# Designing a minibinder for ribosomal protein bS6

The target is small ribosomal subunit protein bS6 from Chloroflexota.

Target sequence: MHKYELVCIIHPDLDEVAFNDSVEKIQGWIKELNGEVEKTDVWGRRRLAYPIKKQREGQYVLFTTSLPPTSVVGLEQNLRFLEPLMRHMITAVD

Starting binder sequence: QKYGILFTPLTEEDKEYVKPKIPEIEREVSKVKSPRDRAQLRPLMYLFGVELGIEIFNAPKNQ

All structures and changes in binding described here are computational predictions, not experimental observations.

## Step 1

In the starting binder, the first template, T8 lies against target R87 and hydrogen-bonds with target H88, while K21 grazes target A49. What does T8->W/K21->V do?

Predicted affinity decreases, and the variant cannot be placed reliably on the target. Tryptophan may be too bulky for a site where threonine makes close hydrogen bonds, although the valine could also contribute.

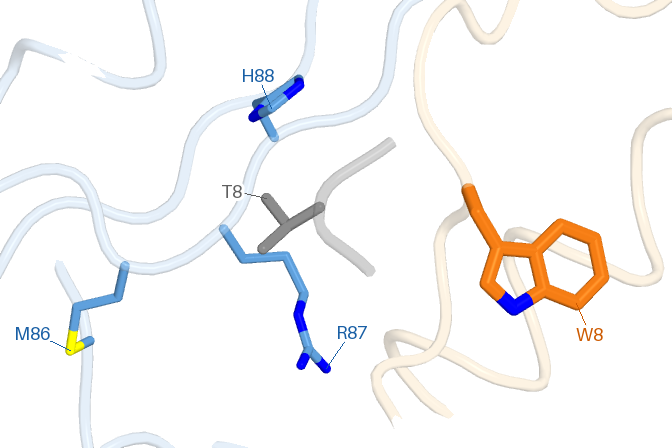
T8->W is overlaid on the template's pose near target M86, R87 and H88, with the old side chain gray, the new one orange and target residues blue. Here and below, any dashes link polar atoms that lie close in one sampled model; a bond that most other predictions lack is treated as absent in the text.

## Step 2

F7, on the binder's strand, touches target M89, and Y17, in its first helix, rests on target Y50 and P51. How does F7->L/Y17->M fare?

The pair decreases predicted affinity and leaves the binding geometry uncertain. Both mutations remove an aromatic ring, so the loss of flat packing surface at either site is a plausible cause.

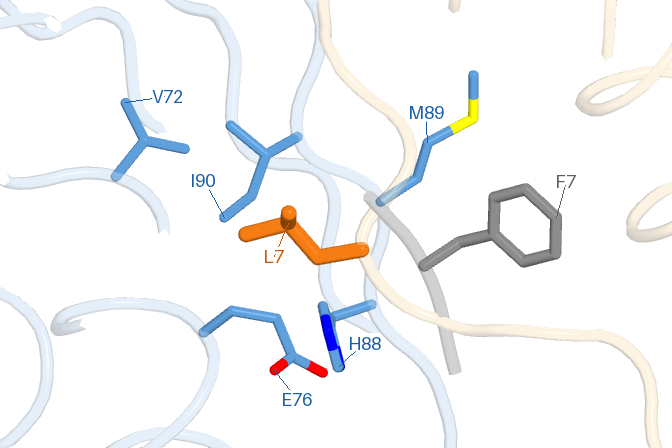
F7->L is overlaid on the template's pose beside target V72, E76, H88, M89 and I90.

## Step 3

Binder Y17 covers target Y50 and P51, and L52, in the binder's third helix, meets target W43 and Y60. What follows from Y17->F/L52->M?

Predicted affinity increases greatly, and this variant becomes the template. Binder F17 keeps the tyrosine's partners, while M52 keeps the leucine's and also reaches target R46. Binder Q63 leaves target K39. The longer, flexible methionine may fit the surface around the target's rings better, but this step does not separate the two mutations.

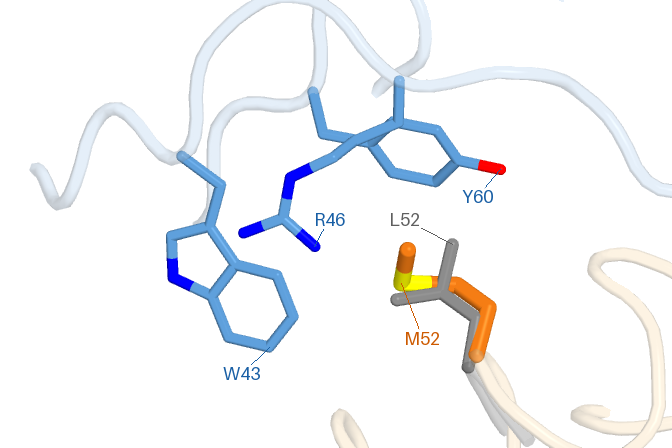
L52->M is shown with target W43, R46 and Y60.

## Step 4

L10 lies in the loop after the binder's strand and only brushes target Y50 and R87. What is the effect of L10->E?

There is a large decrease in predicted affinity, and no dependable bound structure emerges. The leucine's slight contacts do not explain so large a loss. One possibility is that a new negative charge disturbs the pairing of binder D14 with target R87.

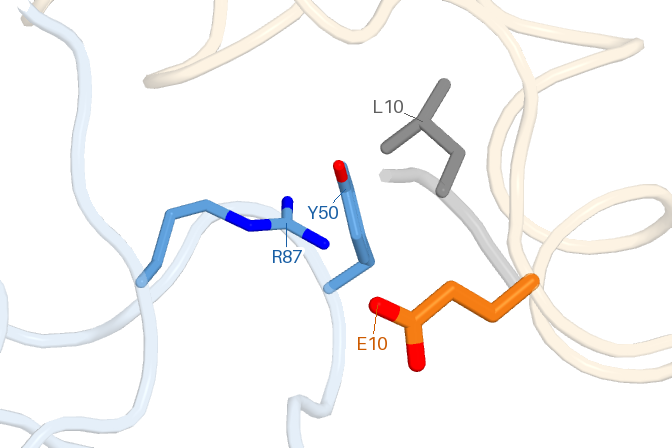
L10->E is superimposed on the template's pose near target Y50 and R87.

## Step 5

In the binder's first helix, D14 forms a salt bridge with target R87 and leans on target Y50. What happens with D14->A?

Predicted affinity decreases sharply. Alanine cannot form the salt bridge and hardly reaches target Y50, and binder T8 also loses its packing against target R87. The acidic side chain probably both attracts that arginine and positions it for other contacts.

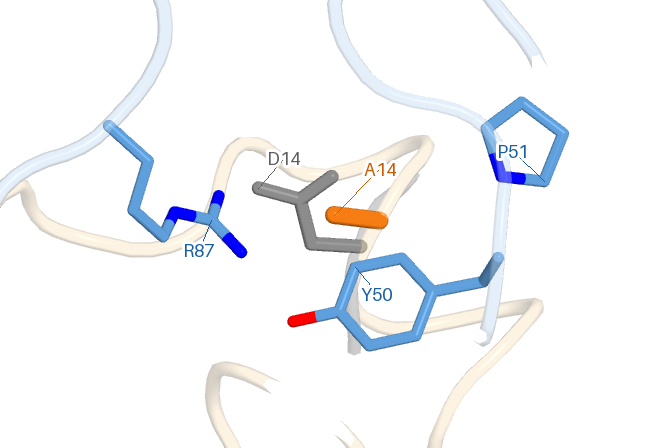
D14->A appears alongside target Y50, P51 and R87.

## Step 6

Binder M52 lies against target W43, R46 and Y60. How does M52->Y compare with the template?

Its predicted affinity decreases. The tyrosine retains target R46 and Y60 and adds a hydrogen bond to the backbone of target R47, but neither it nor binder A59 now packs against target W43. The rigid ring seems to give up more at the tryptophan than its hydrogen bond returns.

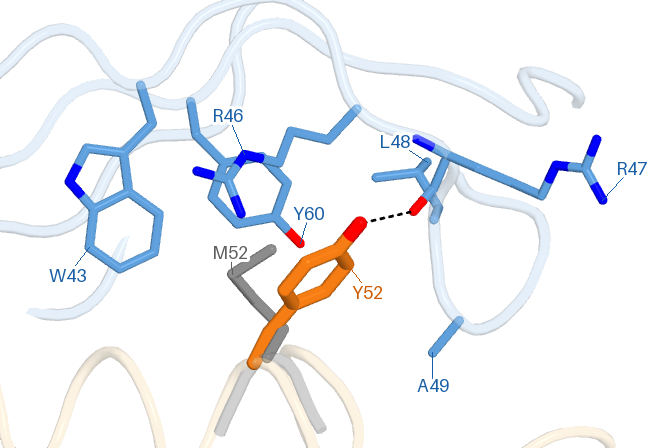
M52->Y is shown among target W43, R46, R47 and Y60.

## Step 7

The template still has M52 in contact with target W43, R46 and Y60. What does M52->E bring?

It brings a steep decrease in predicted affinity, with no trustworthy placement of the binder. Glutamate could in principle pair with target R46, but its particular reach may put the charge against the aromatic rings instead.

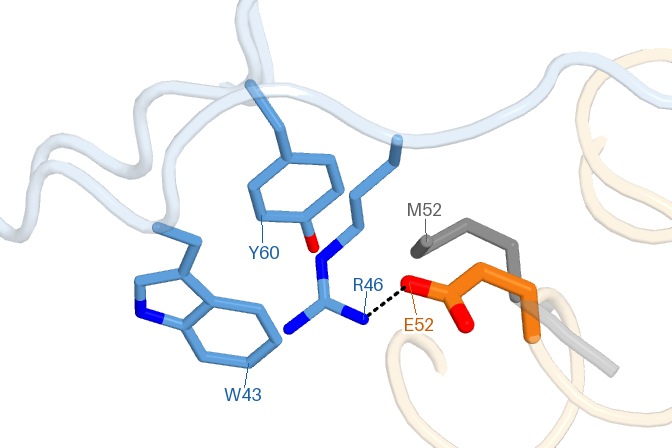
M52->E is drawn with target W43, R46 and Y60.

## Step 8

Two binder loop glycines lie near the target: G4 shares a backbone hydrogen bond with target A92, and G49 skims target A49. What comes of G4->Y/G49->V?

Predicted affinity decreases greatly, and the complex is no longer modelled with confidence. Glycine allows tight turns and close approaches that larger residues resist, so either mutation might strain a loop or crowd its surroundings.

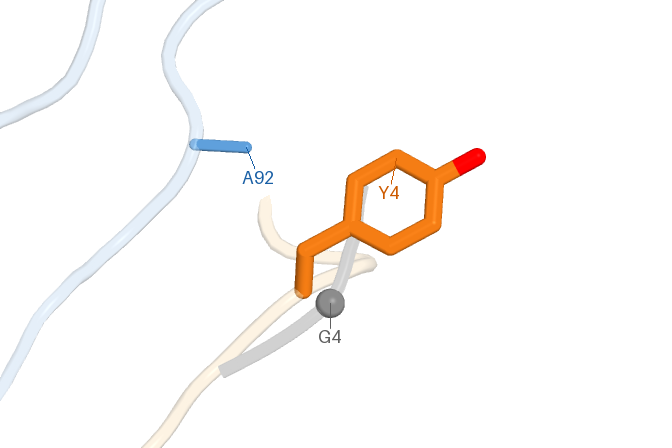
G4->Y is shown next to target A92.

## Step 9

Binder F17 rests on target Y50 and P51. L47, in the binder's second helix, touches target R87 and M89, and its backbone hydrogen-bonds to target Y50 and R87. What is the result of F17->I/L47->Q?

A large decrease in predicted affinity results. Both new residues keep their packing partners, but contacts with target Y50 rearrange: binder Y46 and Q47 lose their backbone bonds to it and D14 its packing, while binder K21 and M45 engage it instead. A smaller side chain at 17, a polar one at 47, or both may unsettle this region.

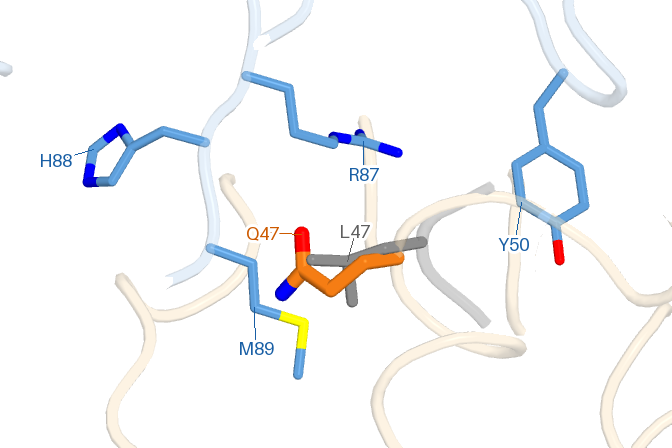
L47->Q appears with target Y50, R87, H88 and M89.

## Step 10

The ring of binder F17 spans target Y50 and P51. What does F17->V do by itself?

Predicted affinity decreases steeply. Valine touches target Y50 but loses P51, and binder K21 replaces D14 in packing against that tyrosine. This single mutation suggests that position 17 needs a broad side chain to cover the patch and keep its neighbors seated.

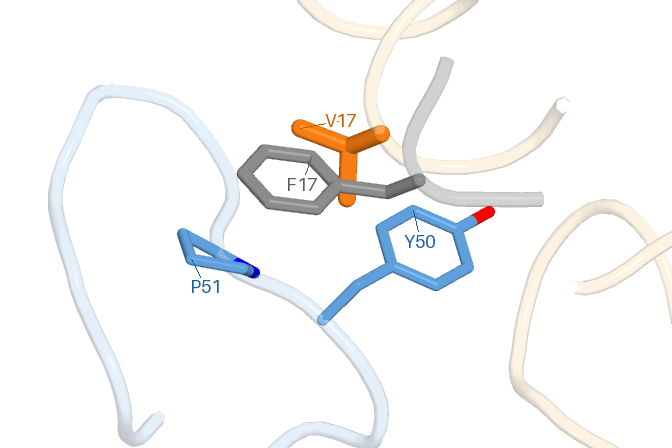
F17->V is shown beside target Y50 and P51.

## Step 11

On the binder's strand, L6 touches target E76 and pairs backbone to backbone with target I90. Binder D14 contacts target Y50 and forms a salt bridge with target R87. How does L6->Y/D14->E fare?

Predicted affinity increases, and both mutations enter the template. Binder Y6 keeps the backbone bond and spreads across target V72, E76 and I90. Binder E14 preserves the aspartate's contacts, and P9 gains a backbone hydrogen bond to target R87. The ring's wider coverage and the acid's longer reach could each contribute.

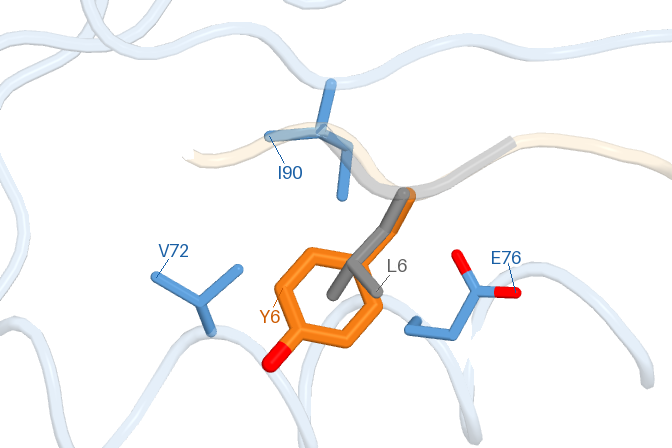
L6->Y is drawn with target V72, E76 and I90.

## Step 12

Binder F7 and L47 both press against target M89, and L47 also contacts target R87 and, through its backbone, Y50. What follows from F7->W/L47->D?

The variant shows a large decrease in predicted affinity and has no well-defined bound arrangement. A larger ring may crowd target M89, and a charge may be costly to bury beside it. Either could account for the result.

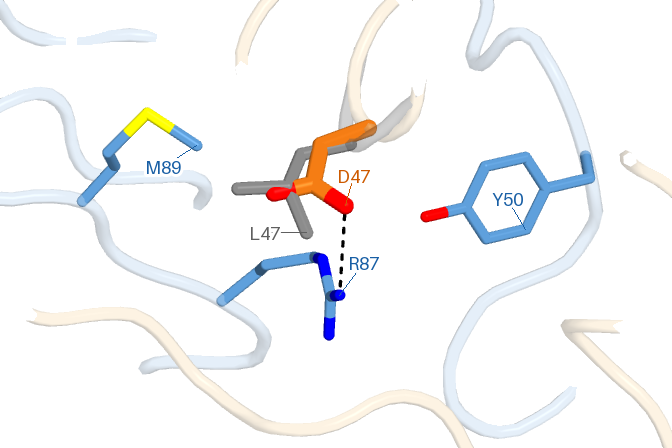
L47->D is shown near target Y50, R87 and M89.

## Step 13

P60, late in the binder's third helix, makes only glancing contact with target K39. What happens with P60->L?

This mutation increases predicted affinity and is carried forward. The leucine settles against target E5. Elsewhere, binder I56 reaches target Y60, and binder Q40 and Q63 gain hydrogen bonds to target E5 and T64, respectively. Replacing proline, which lacks a backbone amide hydrogen, probably lets the helix end sit more regularly against the target's sheet.

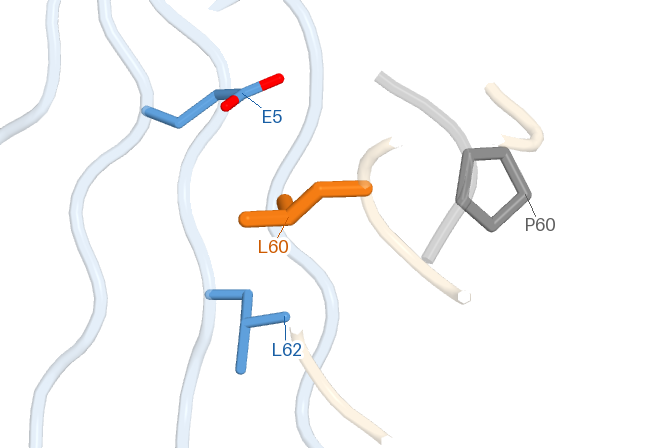
P60->L appears beside target E5 and L62.

## Step 14

Q40, in the binder's second helix, hydrogen-bonds to target E5 and touches target T91. Binder A59, in the third helix, sits on target W43. What is the effect of Q40->Y/A59->M?

Predicted affinity decreases. Binder Y40 trades the glutamine's contacts for a hydrogen bond to the backbone of target A92, and M59 adds contact with target L62. Meanwhile, binder G4 loses its bond to target A92, and I56 leaves target Y60. The larger side chains may gain their contacts by displacing existing ones.

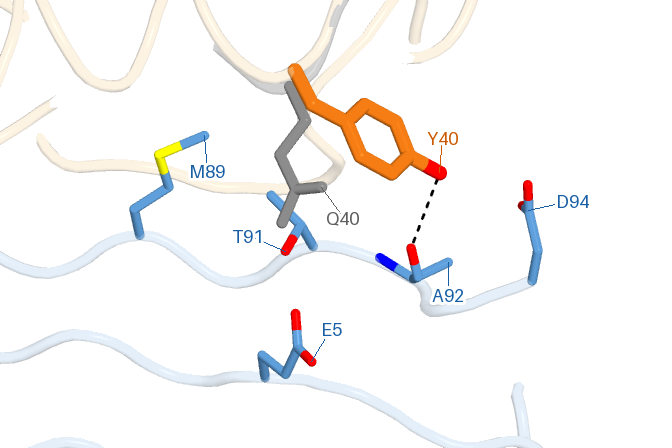
Q40->Y is shown with target E5, M89, T91, A92 and D94.

## Step 15

K2, near the binder's N terminus, has no lasting contact with the target. What does K2->L change?

Predicted affinity is essentially unchanged, so the template keeps its lysine. Leucine finds no steady partner either, which suggests that this position lies outside the interface.

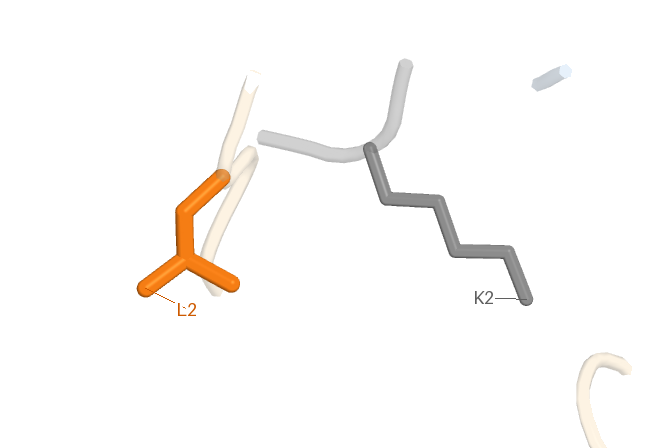
K2->L is shown with the old binder overlaid on the new pose and no target residue near enough to draw.

## Step 16

Binder K2 has no regular target partner, whereas F17 lies on target Y50 and P51. How does K2->N/F17->Y compare?

Predicted affinity stays about level, and the template is retained. Binder N2 remains free of steady contacts, and Y17 covers the same two target residues. The ring appears to matter more than the hydroxyl, which hints that L52->M supplies much of the gain in step 3.

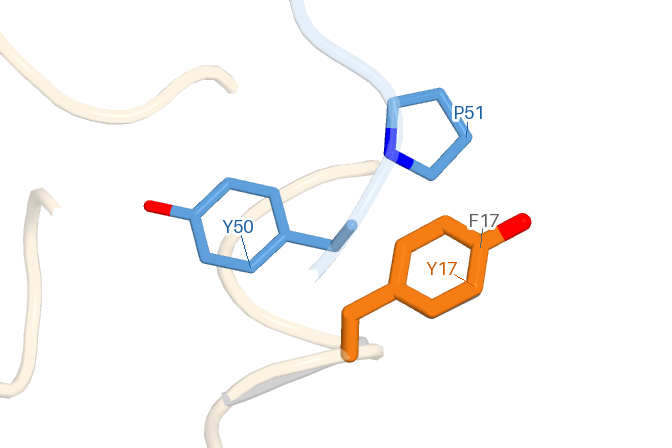
F17->Y is drawn beside target Y50 and P51.

## Step 17

Binder Y46, in the second helix, hydrogen-bonds through its backbone to target Y50, and M52 touches target W43, R46 and Y60. What comes of Y46->L/M52->D?

There is no appreciable change in predicted affinity, and neither mutation is kept. Binder L46 preserves the backbone bond. Binder D52 leaves target W43 but forms a salt bridge with target R46 and a hydrogen bond with target Y60, which binder F48 no longer touches. The shorter acid may place its charge better than glutamate does in step 7, though the template differs and the second mutation could mask a cost.

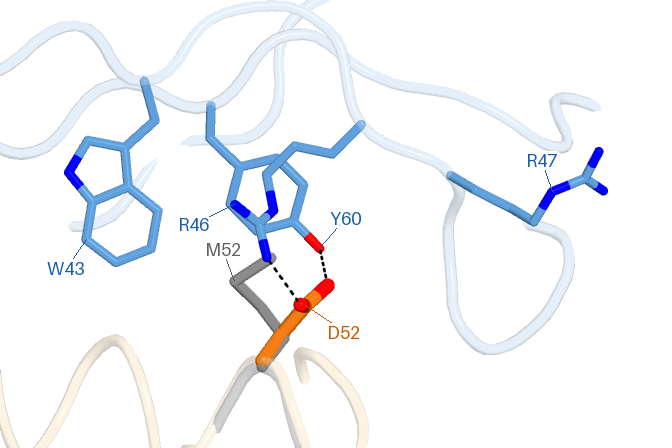
M52->D appears among target W43, R46, R47 and Y60.

## Step 18

Binder Q1 makes no persistent target contact, while L47 lies against target R87 and M89 and bonds through its backbone to target Y50. What does Q1->E/L47->F do?

Predicted affinity decreases sharply. Binder E1 still has no steady partner. Binder F47 keeps target Y50 and R87 but loses M89, and Q40 slips off target T91. Position 47 is the likelier cause, perhaps because a rigid ring fits poorly in the leucine's space, although it is not tested alone.

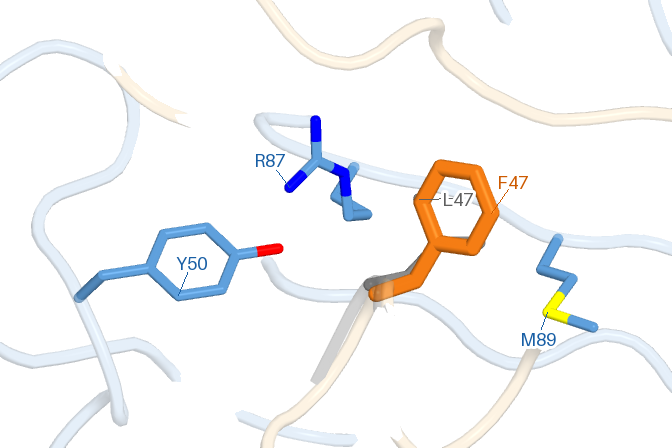
L47->F is shown with target Y50, R87 and M89.

## The resulting design

The best design overall is the template from step 13. It carries L6->Y/D14->E/Y17->F/L52->M/P60->L, has a confidently modelled interface and shows a large increase in predicted affinity over the start.

Final binder sequence: QKYGIYFTPLTEEEKEFVKPKIPEIEREVSKVKSPRDRAQLRPLMYLFGVEMGIEIFNALKNQ

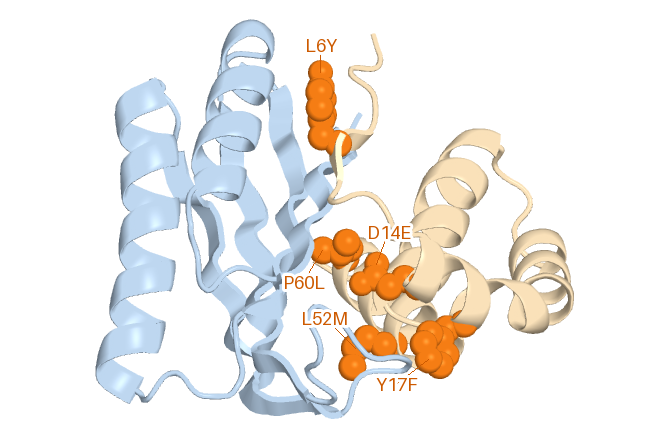
The whole final complex shows the target in pale blue and the binder in pale orange, with side chains that differ from the start as orange spheres.

## What this target wants from a binder

The predictions favor a binder that pairs its backbone with the target's strand, using positions 4, 6 and 8 against target A92, I90 and H88. Hydrophobic binder residues I5, F7, P43, L44, L47 and F48 gather around target M89, and tyrosine at 6 extends the packing to target V72. Leucine is the best-supported choice at 47: variants with glutamine, aspartate or phenylalanine all lose much predicted affinity, though each has a second mutation.

Around target Y50, P51 and R87, the predictions favor an acid at binder position 14 and phenylalanine or tyrosine at 17. Near target W43, R46 and Y60, they favor flexible methionine at binder position 52, with aspartate a possible alternative. Farther along that helix, leucine is preferred to proline at 60.

The clearest things to avoid in the binder are alanine at 14, valine at 17, glutamate at 10 or 52 and, less severely, tyrosine at 52. Paired mutations also caution against replacing F7 or enlarging G4, T8, Q40, G49 and A59. Position 2, away from the target, appears free to vary.